Biochemist: The target is a phosphoglycerate mutase from the Bacteroidota/Chlorobiota group, and the binder is a 63-residue miniprotein.
Target sequence: MDLYFLRHTTVAVDNDVCYGQTEIPVASSFLQEAADTMKLVPDKMHAVYFSSPTRRCIQLAEFISKRPAMQDDRLADLNFGAWERKKWDEIEEQQLESWMSDVIYQAPPDGESYEQLILRIKDFFEEIIMKNYKTVVISTHASVIRAILSYVLEIPYHRTFDMQIAFGSITKISVDGQSITVEYINRV
Starting binder sequence: MFRLTRKEMLVAFLVFLISQMFGLSEEEIEEMVERQSKKYGFDREVESKILRAVLELIDYRRF

Backbone model:
Amino acid sequence: MDLYFLRHTTVAVDNDVCYGQTEIPVASSFLQEAADTMKLVPDKMHAVYFSSPTRRCIQLAEFISKRPAMQDDRLADLNFGAWERKKWDEIEEQQLESWMSDVIYQAPPDGESYEQLILRIKDFFEEIIMKNYKTVVISTHASVIRAILSYVLEIPYHRTFDMQIAFGSITKISVDGQSITVEYINRV
Amino acid sequence: MFRLTRKEMLVAFLVFLISQMFGLSEEEIEEMVERQSKKYGFDREVESKILRAVLELIDYRRF
Repeated sequence: MDLYFLRHTTVAVDNDVCYGQTEIPVASSFLQEAADTMKLVPDKMHAVYFSSPTRRCIQLAEFISKRPAMQDDRLADLNFGAWERKKWDEIEEQQLESWMSDVIYQAPPDGESYEQLILRIKDFFEEIIMKNYKTVVISTHASVIRAILSYVLEIPYHRTFDMQIAFGSITKISVDGQSITVEYINRV
Repeated sequence: MFRLTRKEMLVAFLVFLISQMFGLSEEEIEEMVERQSKKYGFDREVESKILRAVLELIDYRRF
């Protein structure tokens, strides 16, 4: 089984805005970025397509597949809860400081921690690798791709920040029986 | 590197975390530091110190 993890294309929002599961439109460069990503996806006609439920991920998956993608809530980005759509400097200083001291285990108010995200991604991955799919394409977010890499490589999640996951990039994992191989990371 | 105030340090750590979570380019990091500095009334010397601190945090994690 070959799994291709796609990060959605560039979004039309300033980099000072906190967003995770919030719906954010893609940038005007979407068609060019999506076309570039599509060139890197092999076997497009026979692949099974999964997507995060956010439009930015669905748009990329369906641009490539030309058909509806299977949405899975486990592929969603981190839930920033009460911080969603706020500018980072609008967040209460004490709350932000507390969260920054332990981002893996601390959650934003009404949000989720990275530990909770890792657990739902692990559950998705373990389910998918038990299927009889040959080629799987997964349109998702950088946080999810980092969670898969952390799980497969058995490294702490914070070590995945040493790896770039660019907008529109592809990360390939192959599964053959008990063998799991990271074939490449952040192909653009 | 000169010592940063508590507020300046928080801005540096915030920019660092956002840069890692969202995969910001160095240009995007510079833009974010500039916007934060203008907002808090930091002068160009302080802005430069914050940017240097962010970039050093990124390089330190690579060692």
Every structure and every shift in binding discussed here comes from a computational model's predictions; none of it was measured.

Biochemist: In the first round, arginine in place of Phe13 and tyrosine in place of Phe22 are made together on helix 1. Phe13 packs on the target's Met100, and Phe22 on the target's Tyr19. Suppose both were introduced into the binder. What would happen to its binding?

Structural biologist: It would likely improve, so the model predicts, and both changes join the parent. Tyr22 keeps the ring against the target's Tyr19, reaches Trp88 as well, and its side chain hydrogen-bonds to the backbone of Tyr19. Arg13 only grazes Met100. The added hydroxyl is a plausible reason for the gain, though the two changes were not separated.

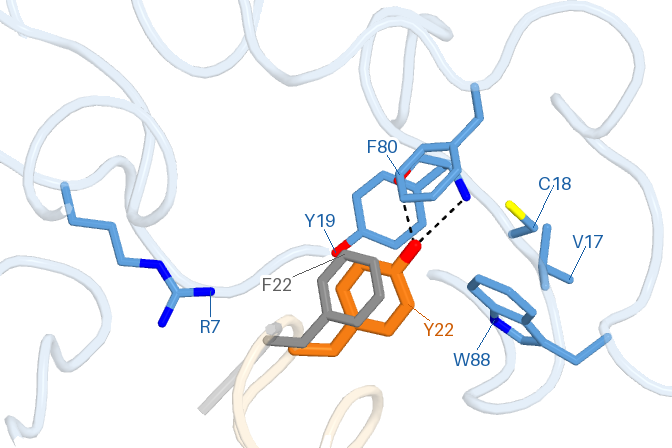
Tyrosine in place of Phe22, with the old side chain in gray, the new one in orange and the target's Tyr19, Trp88 and neighbors in blue. Throughout, dashed lines are the polar contacts of just the one model drawn; the text goes by what most predictions agree on, which may be fewer bonds.

Biochemist: The next round puts methionine in place of Leu14, lysine in place of Arg35 and alanine in place of Arg61. Leu14 packs on the target's Trp88, Leu96 and Met100. Arg35, on helix 2, pairs with Asp16 and hydrogen-bonds to Asn15. Arg61, in the C-terminal loop, pairs with Asp162 and bonds to the backbone of Phe161. Might this variant be expected to bind the target more poorly?

Structural biologist: No; predicted binding is about the same, and the parent stays as it was. Met14 covers the same apolar patch and also touches Asp89. Lys35 keeps the salt bridge to Asp16 but sits near the target's Lys87, a like charge. Ala61 loses the side-chain contacts, leaving a backbone hydrogen bond to Arg159. Probably none of these differences matters much, unless they offset one another.

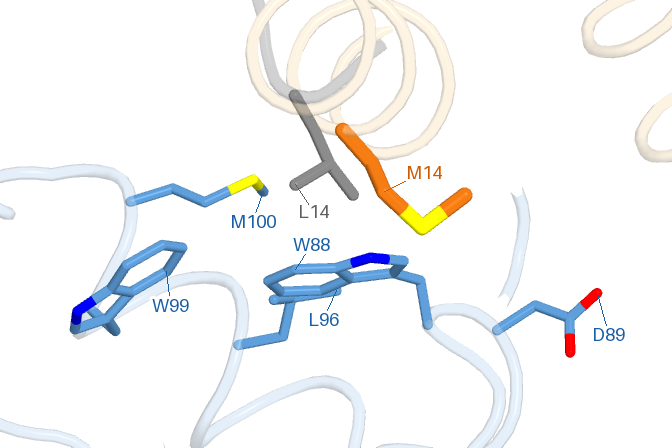
Methionine in place of Leu14, near the target's Trp88, Asp89, Leu96, Trp99 and Met100.

Biochemist: Now phenylalanine in place of Leu10 and arginine in place of Tyr40. Leu10 packs on the target's Glu97 and Met100, and Tyr40, on helix 2, packs on Glu93. Is this pair a gain-of-affinity substitution?

Structural biologist: Yes, predicted affinity improves, and both changes go into the parent. Phe10 now reaches Leu96 as well as Glu97 and Met100, while Arg40 forms a salt bridge with Glu93. A larger apolar side chain and a positive charge facing an acidic residue both make chemical sense here, but the round can't say which contributes more.

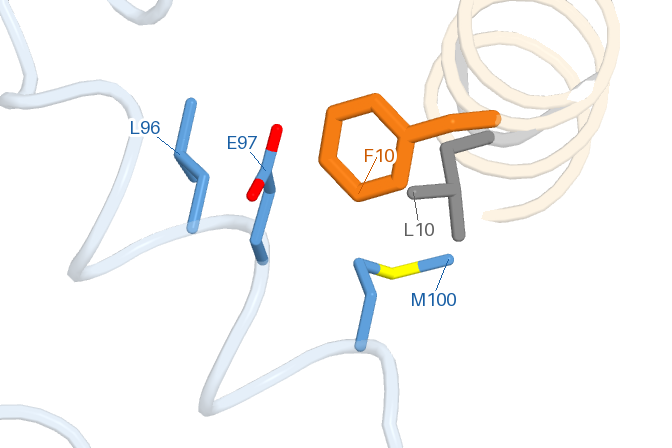
Phenylalanine in place of Leu10, beside the target's Leu96, Glu97 and Met100.

Biochemist: Next, leucine in place of Phe10, which restores the starting residue, along with lysine in place of Ile18. Phe10 packs on the target's Leu96, Glu97 and Met100; Ile18 packs on Trp88. If these were made, would you call the result a stronger or weaker binder?

Structural biologist: Weaker, and by a large margin in the prediction, so neither is kept. Leu10 gives up Leu96. Lys18 still lies against Trp88, but a charged side chain is likely a poor partner for that aromatic surface. Tyr22 also loses its side-chain hydrogen bond to the backbone of Tyr19. How the loss divides between the two changes is open.

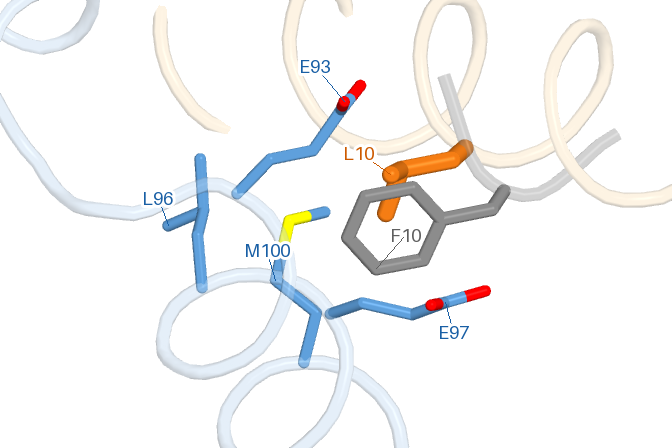
Leucine in place of Phe10, near the target's Glu93, Leu96, Glu97 and Met100.

Biochemist: This round has valine in place of Leu17, isoleucine in place of Met21 and glutamate in place of Arg52. Leu17 packs on the target's Trp99, Met100 and Phe161. Met21 packs on Phe80 and Trp88, and its backbone hydrogen-bonds to Arg7. Arg52, on helix 3, has no steady contact with the target. Would this variant be preferred over the parent for engaging the target?

Structural biologist: Yes, it is predicted to bind better, and all three changes are carried forward. Val17 stays on Trp99 and Met100 but leaves Phe161. Ile21 packs on Phe80 and Trp99, and Glu52 still touches nothing. Nearby, Arg13 now hydrogen-bonds through its side chain to the backbone of Met100. The contacts don't really explain the gain, since several were traded away.

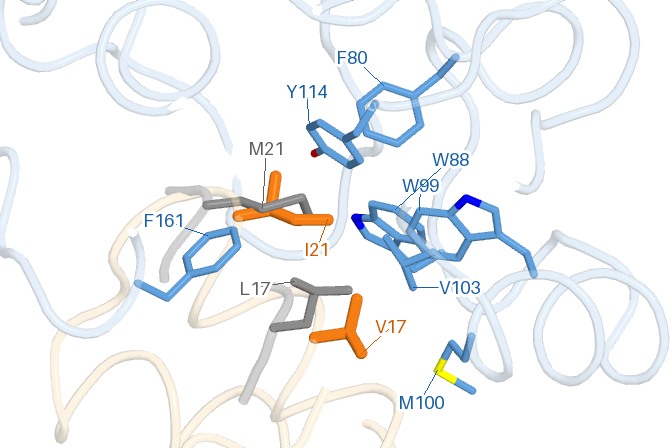
Isoleucine in place of Met21 and valine in place of Leu17, among the target's Phe80, Trp88, Trp99, Met100, Val103, Tyr114 and Phe161.

Biochemist: Consider leucine in place of Arg13, tryptophan in place of Gln20, histidine in place of Tyr22 and tryptophan in place of Met32. Arg13 is on Met100, as you describe. Gln20 packs on the target's Phe161, and Met32, on helix 2, on Asn15. Tyr22 packs on Tyr19 and Trp88, with its side chain bonded to the backbone of Tyr19 and its own backbone to Arg7. Suppose all of these were introduced. What would happen to binding?

Structural biologist: It would probably weaken, on the model's ranking, and the parent stands. Yet contacts are not scarce. Trp20 adds Val103, Trp32 reaches Asn15, Asp16 and Trp88, and His22 bonds to Trp88 and to the backbone of Asn15 and Val17. Leu13 keeps only apolar packing on Met100. Perhaps the new contacts are poorer than those they replace, but the contacts alone don't settle it.

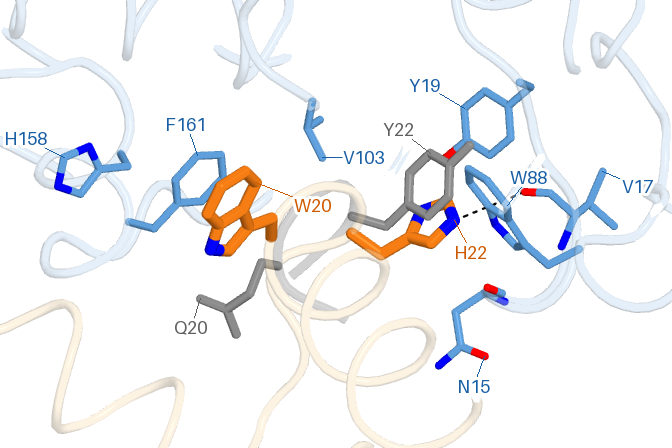
Histidine in place of Tyr22 and tryptophan in place of Gln20, near the target's Asn15, Val17, Tyr19, Trp88, Val103, His158 and Phe161.

Biochemist: Then valine in place of Ile18, lysine in place of Gln20, phenylalanine in place of Leu24 and isoleucine in place of Gln36. Ile18 packs on the target's Trp88, Gln20 on Phe161, and Leu24, in the loop after helix 1, on Asn15. Gln36, on helix 2, only skims Asp89. Might this variant be expected to bind more poorly?

Structural biologist: No; it should bind better, according to the prediction, and all these changes enter the parent. Val18, Lys20 and Phe24 hold the same target residues as before, while Ile36 now packs properly on Asp89. With contacts so little altered, the source of the gain stays unclear. At least position 18 remains apolar against Trp88.

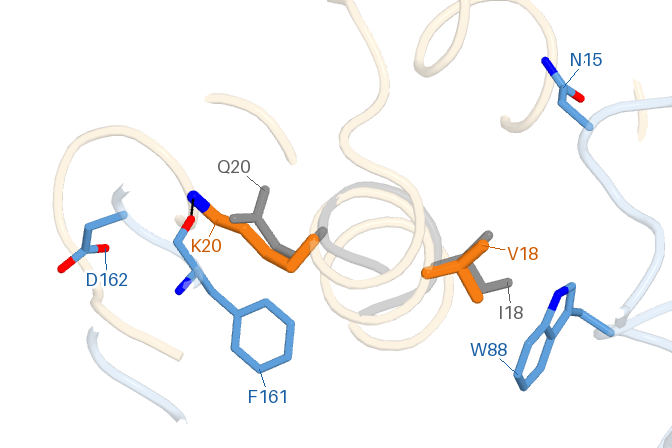
Lysine in place of Gln20 and valine in place of Ile18, near the target's Asn15, Trp88, Phe161 and Asp162.

Biochemist: On that parent, glutamine replaces Val18, arginine replaces Tyr22, leucine replaces Glu28 and lysine replaces Met32. Val18 packs on the target's Trp88, and Met32 on Asp16 and Trp88. Tyr22 has its usual contacts with Arg7, Tyr19 and Trp88. Glu28, at the start of helix 2, hydrogen-bonds to Asn15 through its backbone. Is this set a gain-of-affinity substitution?

Structural biologist: No, it sharply reduces predicted affinity, and nothing is kept. Arg22 gains a salt bridge with Asp77 and Lys32 one with Asp16, while Leu28 packs on Asn15. Gln18 stays on Trp88, but Arg22 and Lys32 both leave it. The likely reason is that polar and charged groups replace apolar and aromatic ones around that tryptophan, and the new salt bridges don't compensate.

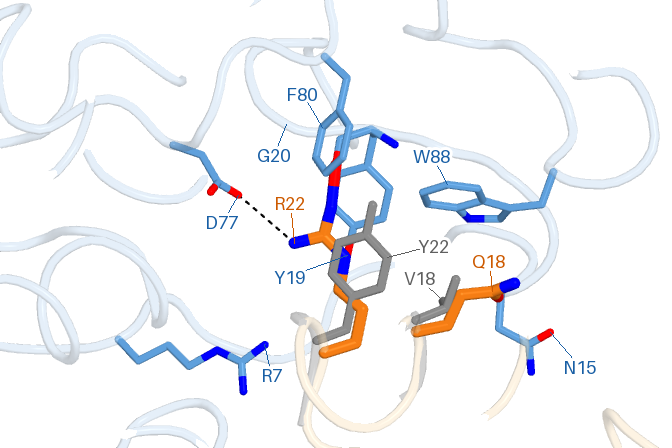
Arginine in place of Tyr22 and glutamine in place of Val18, near the target's Arg7, Asn15, Tyr19, Gly20, Asp77, Phe80 and Trp88.

Biochemist: Now asparagine in place of Phe10, leucine in place of Arg13 and tyrosine in place of Lys20. Phe10 packs on the target's Glu93, Leu96, Glu97 and Met100. Arg13 forms a salt bridge with Glu97, and Lys20 packs on Phe161. If these were made, is the result a stronger or weaker binder?

Structural biologist: Weaker, with a large predicted drop; the parent is unchanged. Asn10 hydrogen-bonds to Glu93 and Glu97 but no longer packs on Leu96 or Met100. Leu13 cannot pair with Glu97 and barely meets Met100. Tyr20 stays on Phe161. Losing both the apolar ring and the positive charge is a reasonable explanation, though their shares are unknown.

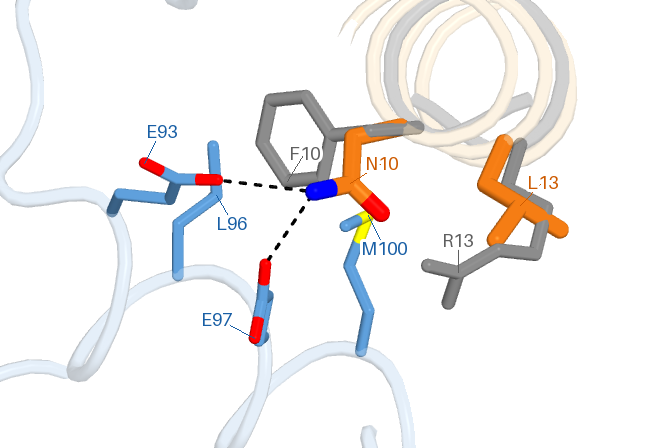
Asparagine in place of Phe10 and leucine in place of Arg13, near the target's Glu93, Leu96, Glu97 and Met100.

Biochemist: Next come valine in place of Ile21, valine in place of Phe24, aspartate in place of Met32 and leucine in place of Arg40. Ile21 packs on the target's Trp99, Phe24 on Asn15, and Met32 on Asp16 and Trp88. Arg40 only brushes Asp89. Would this variant be preferred over the parent?

Structural biologist: No, the parent is predicted to bind far better. Val21 makes only glancing contact with its surroundings, Val24 still packs on Asn15, and Leu40 touches nothing steadily. Asp32 loses Trp88 and barely meets Asn15. An acidic side chain beside a target loop that carries Asp14 and Asp16 is probably unwelcome, but the other changes may share the blame.

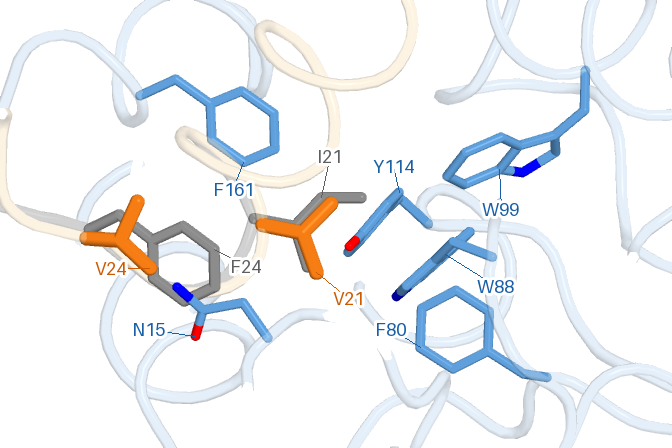
Valine in place of Ile21 and valine in place of Phe24, near the target's Asn15, Phe80, Trp88, Trp99, Tyr114 and Phe161.

Biochemist: A smaller round follows, with lysine in place of Arg35 and serine in place of Asp43. Arg35 packs on the target's Asp14 and Asp16 and pairs with Asp14. Asp43, in a loop, has no steady target contact. Suppose both were introduced. What happens?

Structural biologist: Probably little change at all, by the model's estimate, and the parent is kept. Lys35 pairs with Asp16 instead of Asp14, and Ser43 is as idle as Asp43. Either positive side chain seems able to serve this acidic loop, which agrees with the earlier lysine at this position.

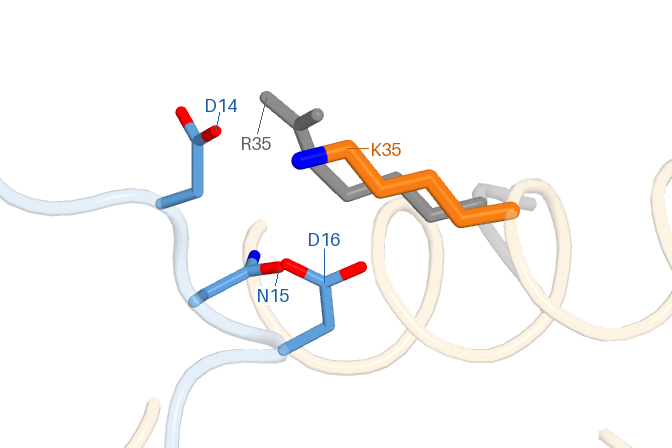
Lysine in place of Arg35, near the target's Asp14, Asn15 and Asp16.

Biochemist: Now leucine in place of Phe10, tyrosine in place of Lys20 and phenylalanine in place of Tyr22. The parent's Phe10 covers Glu93, Leu96, Glu97 and Met100, Lys20 lies on Phe161, and Tyr22 holds Arg7, Tyr19 and Trp88. Might this variant bind more poorly?

Structural biologist: Yes, poorer binding is predicted, and the parent stays. Leu10 loses Leu96 and Met100. Tyr20 keeps Phe161 and adds a hydrogen bond to Asp162. Phe22 still packs on Tyr19 and Trp88, and on Phe80, but both hydrogen bonds at that position are gone. The missing hydroxyl may well cost something, in keeping with the first round.

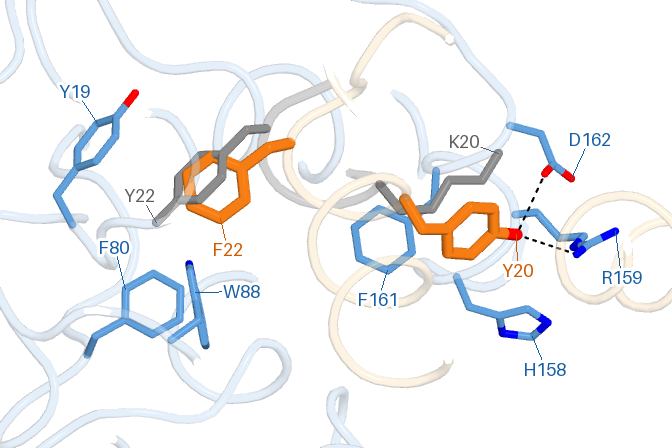
Phenylalanine in place of Tyr22 and tyrosine in place of Lys20, near the target's Tyr19, Phe80, Trp88, His158, Arg159, Phe161 and Asp162.

Biochemist: Take isoleucine in place of Lys20, phenylalanine in place of Gly23 and lysine in place of Glu28. Lys20 packs on the target's Phe161, Gly23 has no steady contact, and Glu28 bonds to Asn15 through its backbone. Is this a gain-of-affinity set?

Structural biologist: No, predicted affinity falls steeply, and none is adopted. Ile20 still packs on Phe161, Phe23 lands on Gln164, and Lys28 keeps the backbone bond. Met32, though, leaves Trp88. The direct contacts don't account for so large a loss. One possibility is that a bulky ring in place of glycine disturbs the loop.

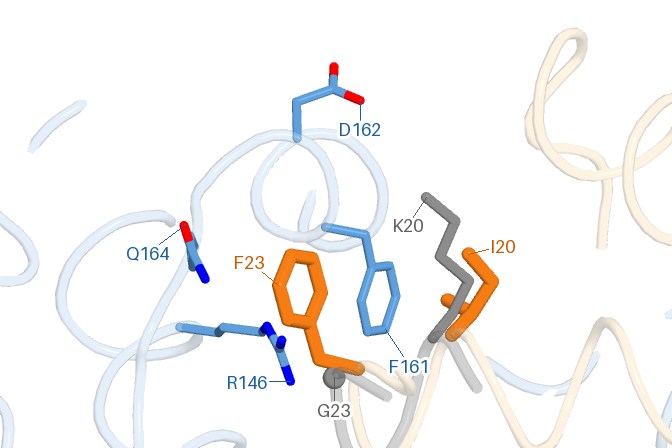
Isoleucine in place of Lys20 and phenylalanine in place of Gly23, near the target's Arg146, Phe161, Asp162 and Gln164.

Biochemist: Leucine in place of Ile21 and methionine in place of Phe24 come next. Ile21 packs on the target's Trp99 and Phe24 on Asn15. Stronger or weaker binder?

Structural biologist: Weaker, the model predicts, so the parent holds. Met24 remains on Asn15. Leu21 spreads over Phe80, Trp88, Tyr114 and Phe161 but leaves Trp99. Broader contact thus comes with a worse prediction, and the contacts offer no clear reason.

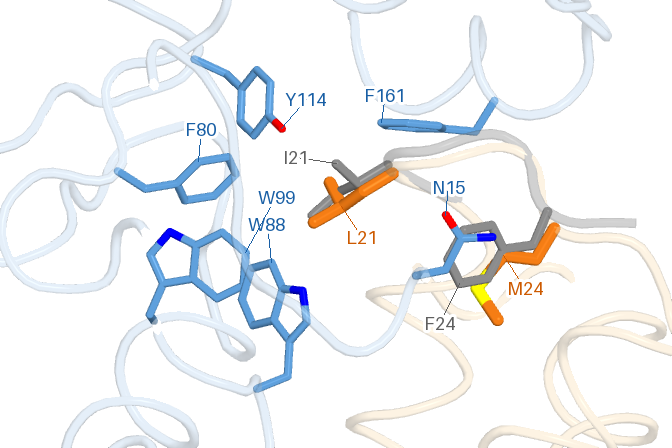
Leucine in place of Ile21 and methionine in place of Phe24, near the target's Asn15, Phe80, Trp88, Trp99, Tyr114 and Phe161.

Biochemist: What about tyrosine in place of Phe10 and proline in place of Phe63? Phe10 has its contacts on Glu93, Leu96, Glu97 and Met100, and Phe63, at the C-terminus, packs on the target's Val103 and Phe161. Would the variant be preferred over the parent?

Structural biologist: No; neither is predicted to bind better, and the parent is retained. Tyr10 keeps Glu93, Glu97 and Met100 but not Leu96, and Pro63 has no steady contact. An aromatic ring at position 10 seems to be enough, with or without a hydroxyl, and Phe63 seems to add little.

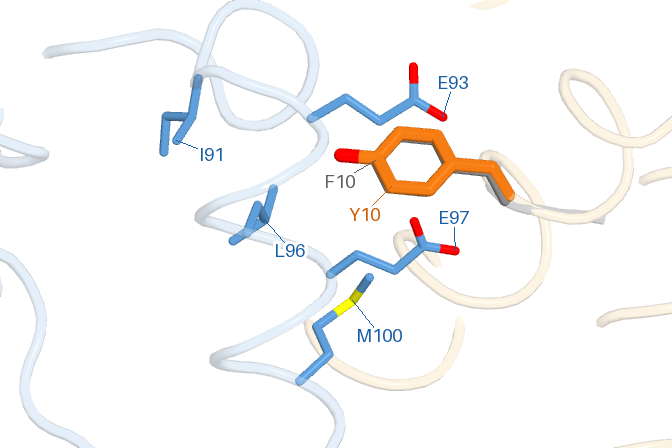
Tyrosine in place of Phe10, near the target's Ile91, Glu93, Leu96, Glu97 and Met100.

Biochemist: Then tryptophan in place of Val17, again with leucine in place of Ile21. Val17 packs on the target's Trp99 and Met100, Ile21 on Trp99. Suppose both were made. What would happen to binding?

Structural biologist: It would probably weaken, by the model's prediction, and the parent remains. Trp17 reaches Val103 and Phe161 but gives up Trp99, while Leu21 again spreads widely. Leu14 loses Met100, so the much larger side chain at 17 may be crowding its neighbors. Leu21 has now come with a loss twice, each time alongside another change.

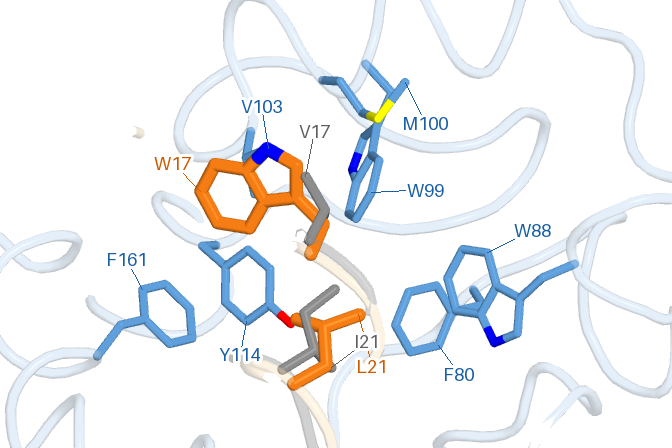
Leucine in place of Ile21 and tryptophan in place of Val17, near the target's Phe80, Trp88, Trp99, Met100, Val103, Tyr114 and Phe161.

Biochemist: And isoleucine in place of Tyr22 with histidine in place of Arg35? Tyr22 holds Tyr19 and Trp88 and bonds to Arg7 through its backbone; Arg35 pairs with Asp14. Might that bind more poorly?

Structural biologist: Yes, much poorer binding is predicted, and neither change is kept. Ile22 retains only the backbone bond to Arg7, without packing on Tyr19 or Trp88. His35 barely touches Asp16, perhaps because histidine carries a weaker positive charge than arginine. Both losses are plausible causes.

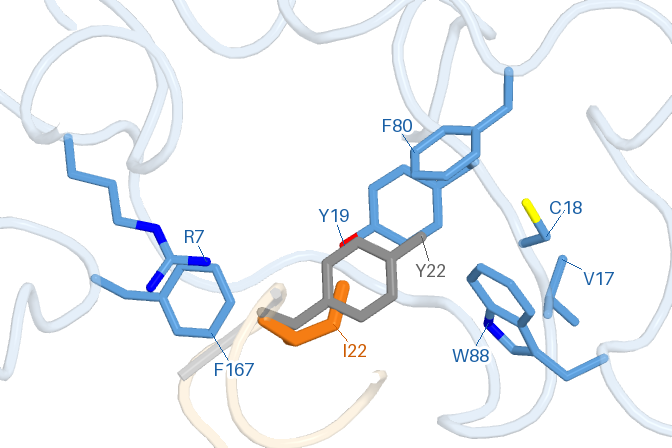
Isoleucine in place of Tyr22, near the target's Arg7, Val17, Cys18, Tyr19, Phe80, Trp88 and Phe167.

Biochemist: Which design stands at the end?

Structural biologist: The parent that took in Val18, Lys20, Phe24 and Ile36, on top of Arg13, Tyr22, Phe10, Arg40, Val17, Ile21 and Glu52. It is predicted to bind far better than the start.
Final binder sequence: MFRLTRKEMFVARLVFVVSKIYGFSEEEIEEMVERISKKRGFDREVESKILEAVLELIDYRRF

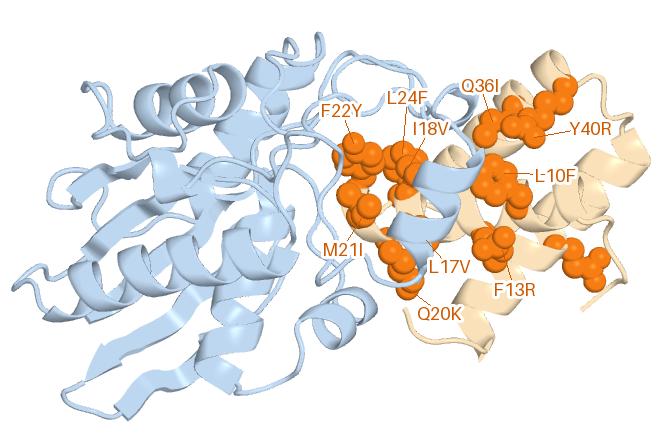
The whole final complex, with the target in pale blue, the binder in pale orange and the side chains that differ from the start as orange spheres.

Biochemist: So what does this target want from a binder?

Structural biologist: The predictions favor a first helix that is mostly apolar, with polar groups at chosen points. Position 10 wants an aromatic ring over Leu96, Glu97 and Met100; leucine and asparagine there appear only in weaker variants of later parents. Position 14 accepts leucine or methionine. Position 18 wants a small apolar side chain on Trp88, not lysine or glutamine. Position 22 wants tyrosine, for its ring and its hydroxyl together; phenylalanine, histidine, arginine and isoleucine all accompany losses.

Biochemist: And the less certain positions?

Structural biologist: Valine at 17 and isoleucine at 21 are favored, and bulk at 17 or leucine at 21 looks risky. Arginine at 13 suits Glu97, and leucine there comes only with losses. On helix 2, position 35 wants arginine or lysine facing Asp14 and Asp16, while Met32 is best left alone, since tryptophan, lysine and aspartate all fare worse in company. Gly23 is also best left alone. Most of these changes were made in groups, so each lesson is a lead to test singly. More contact, by itself, does not predict a better binder here.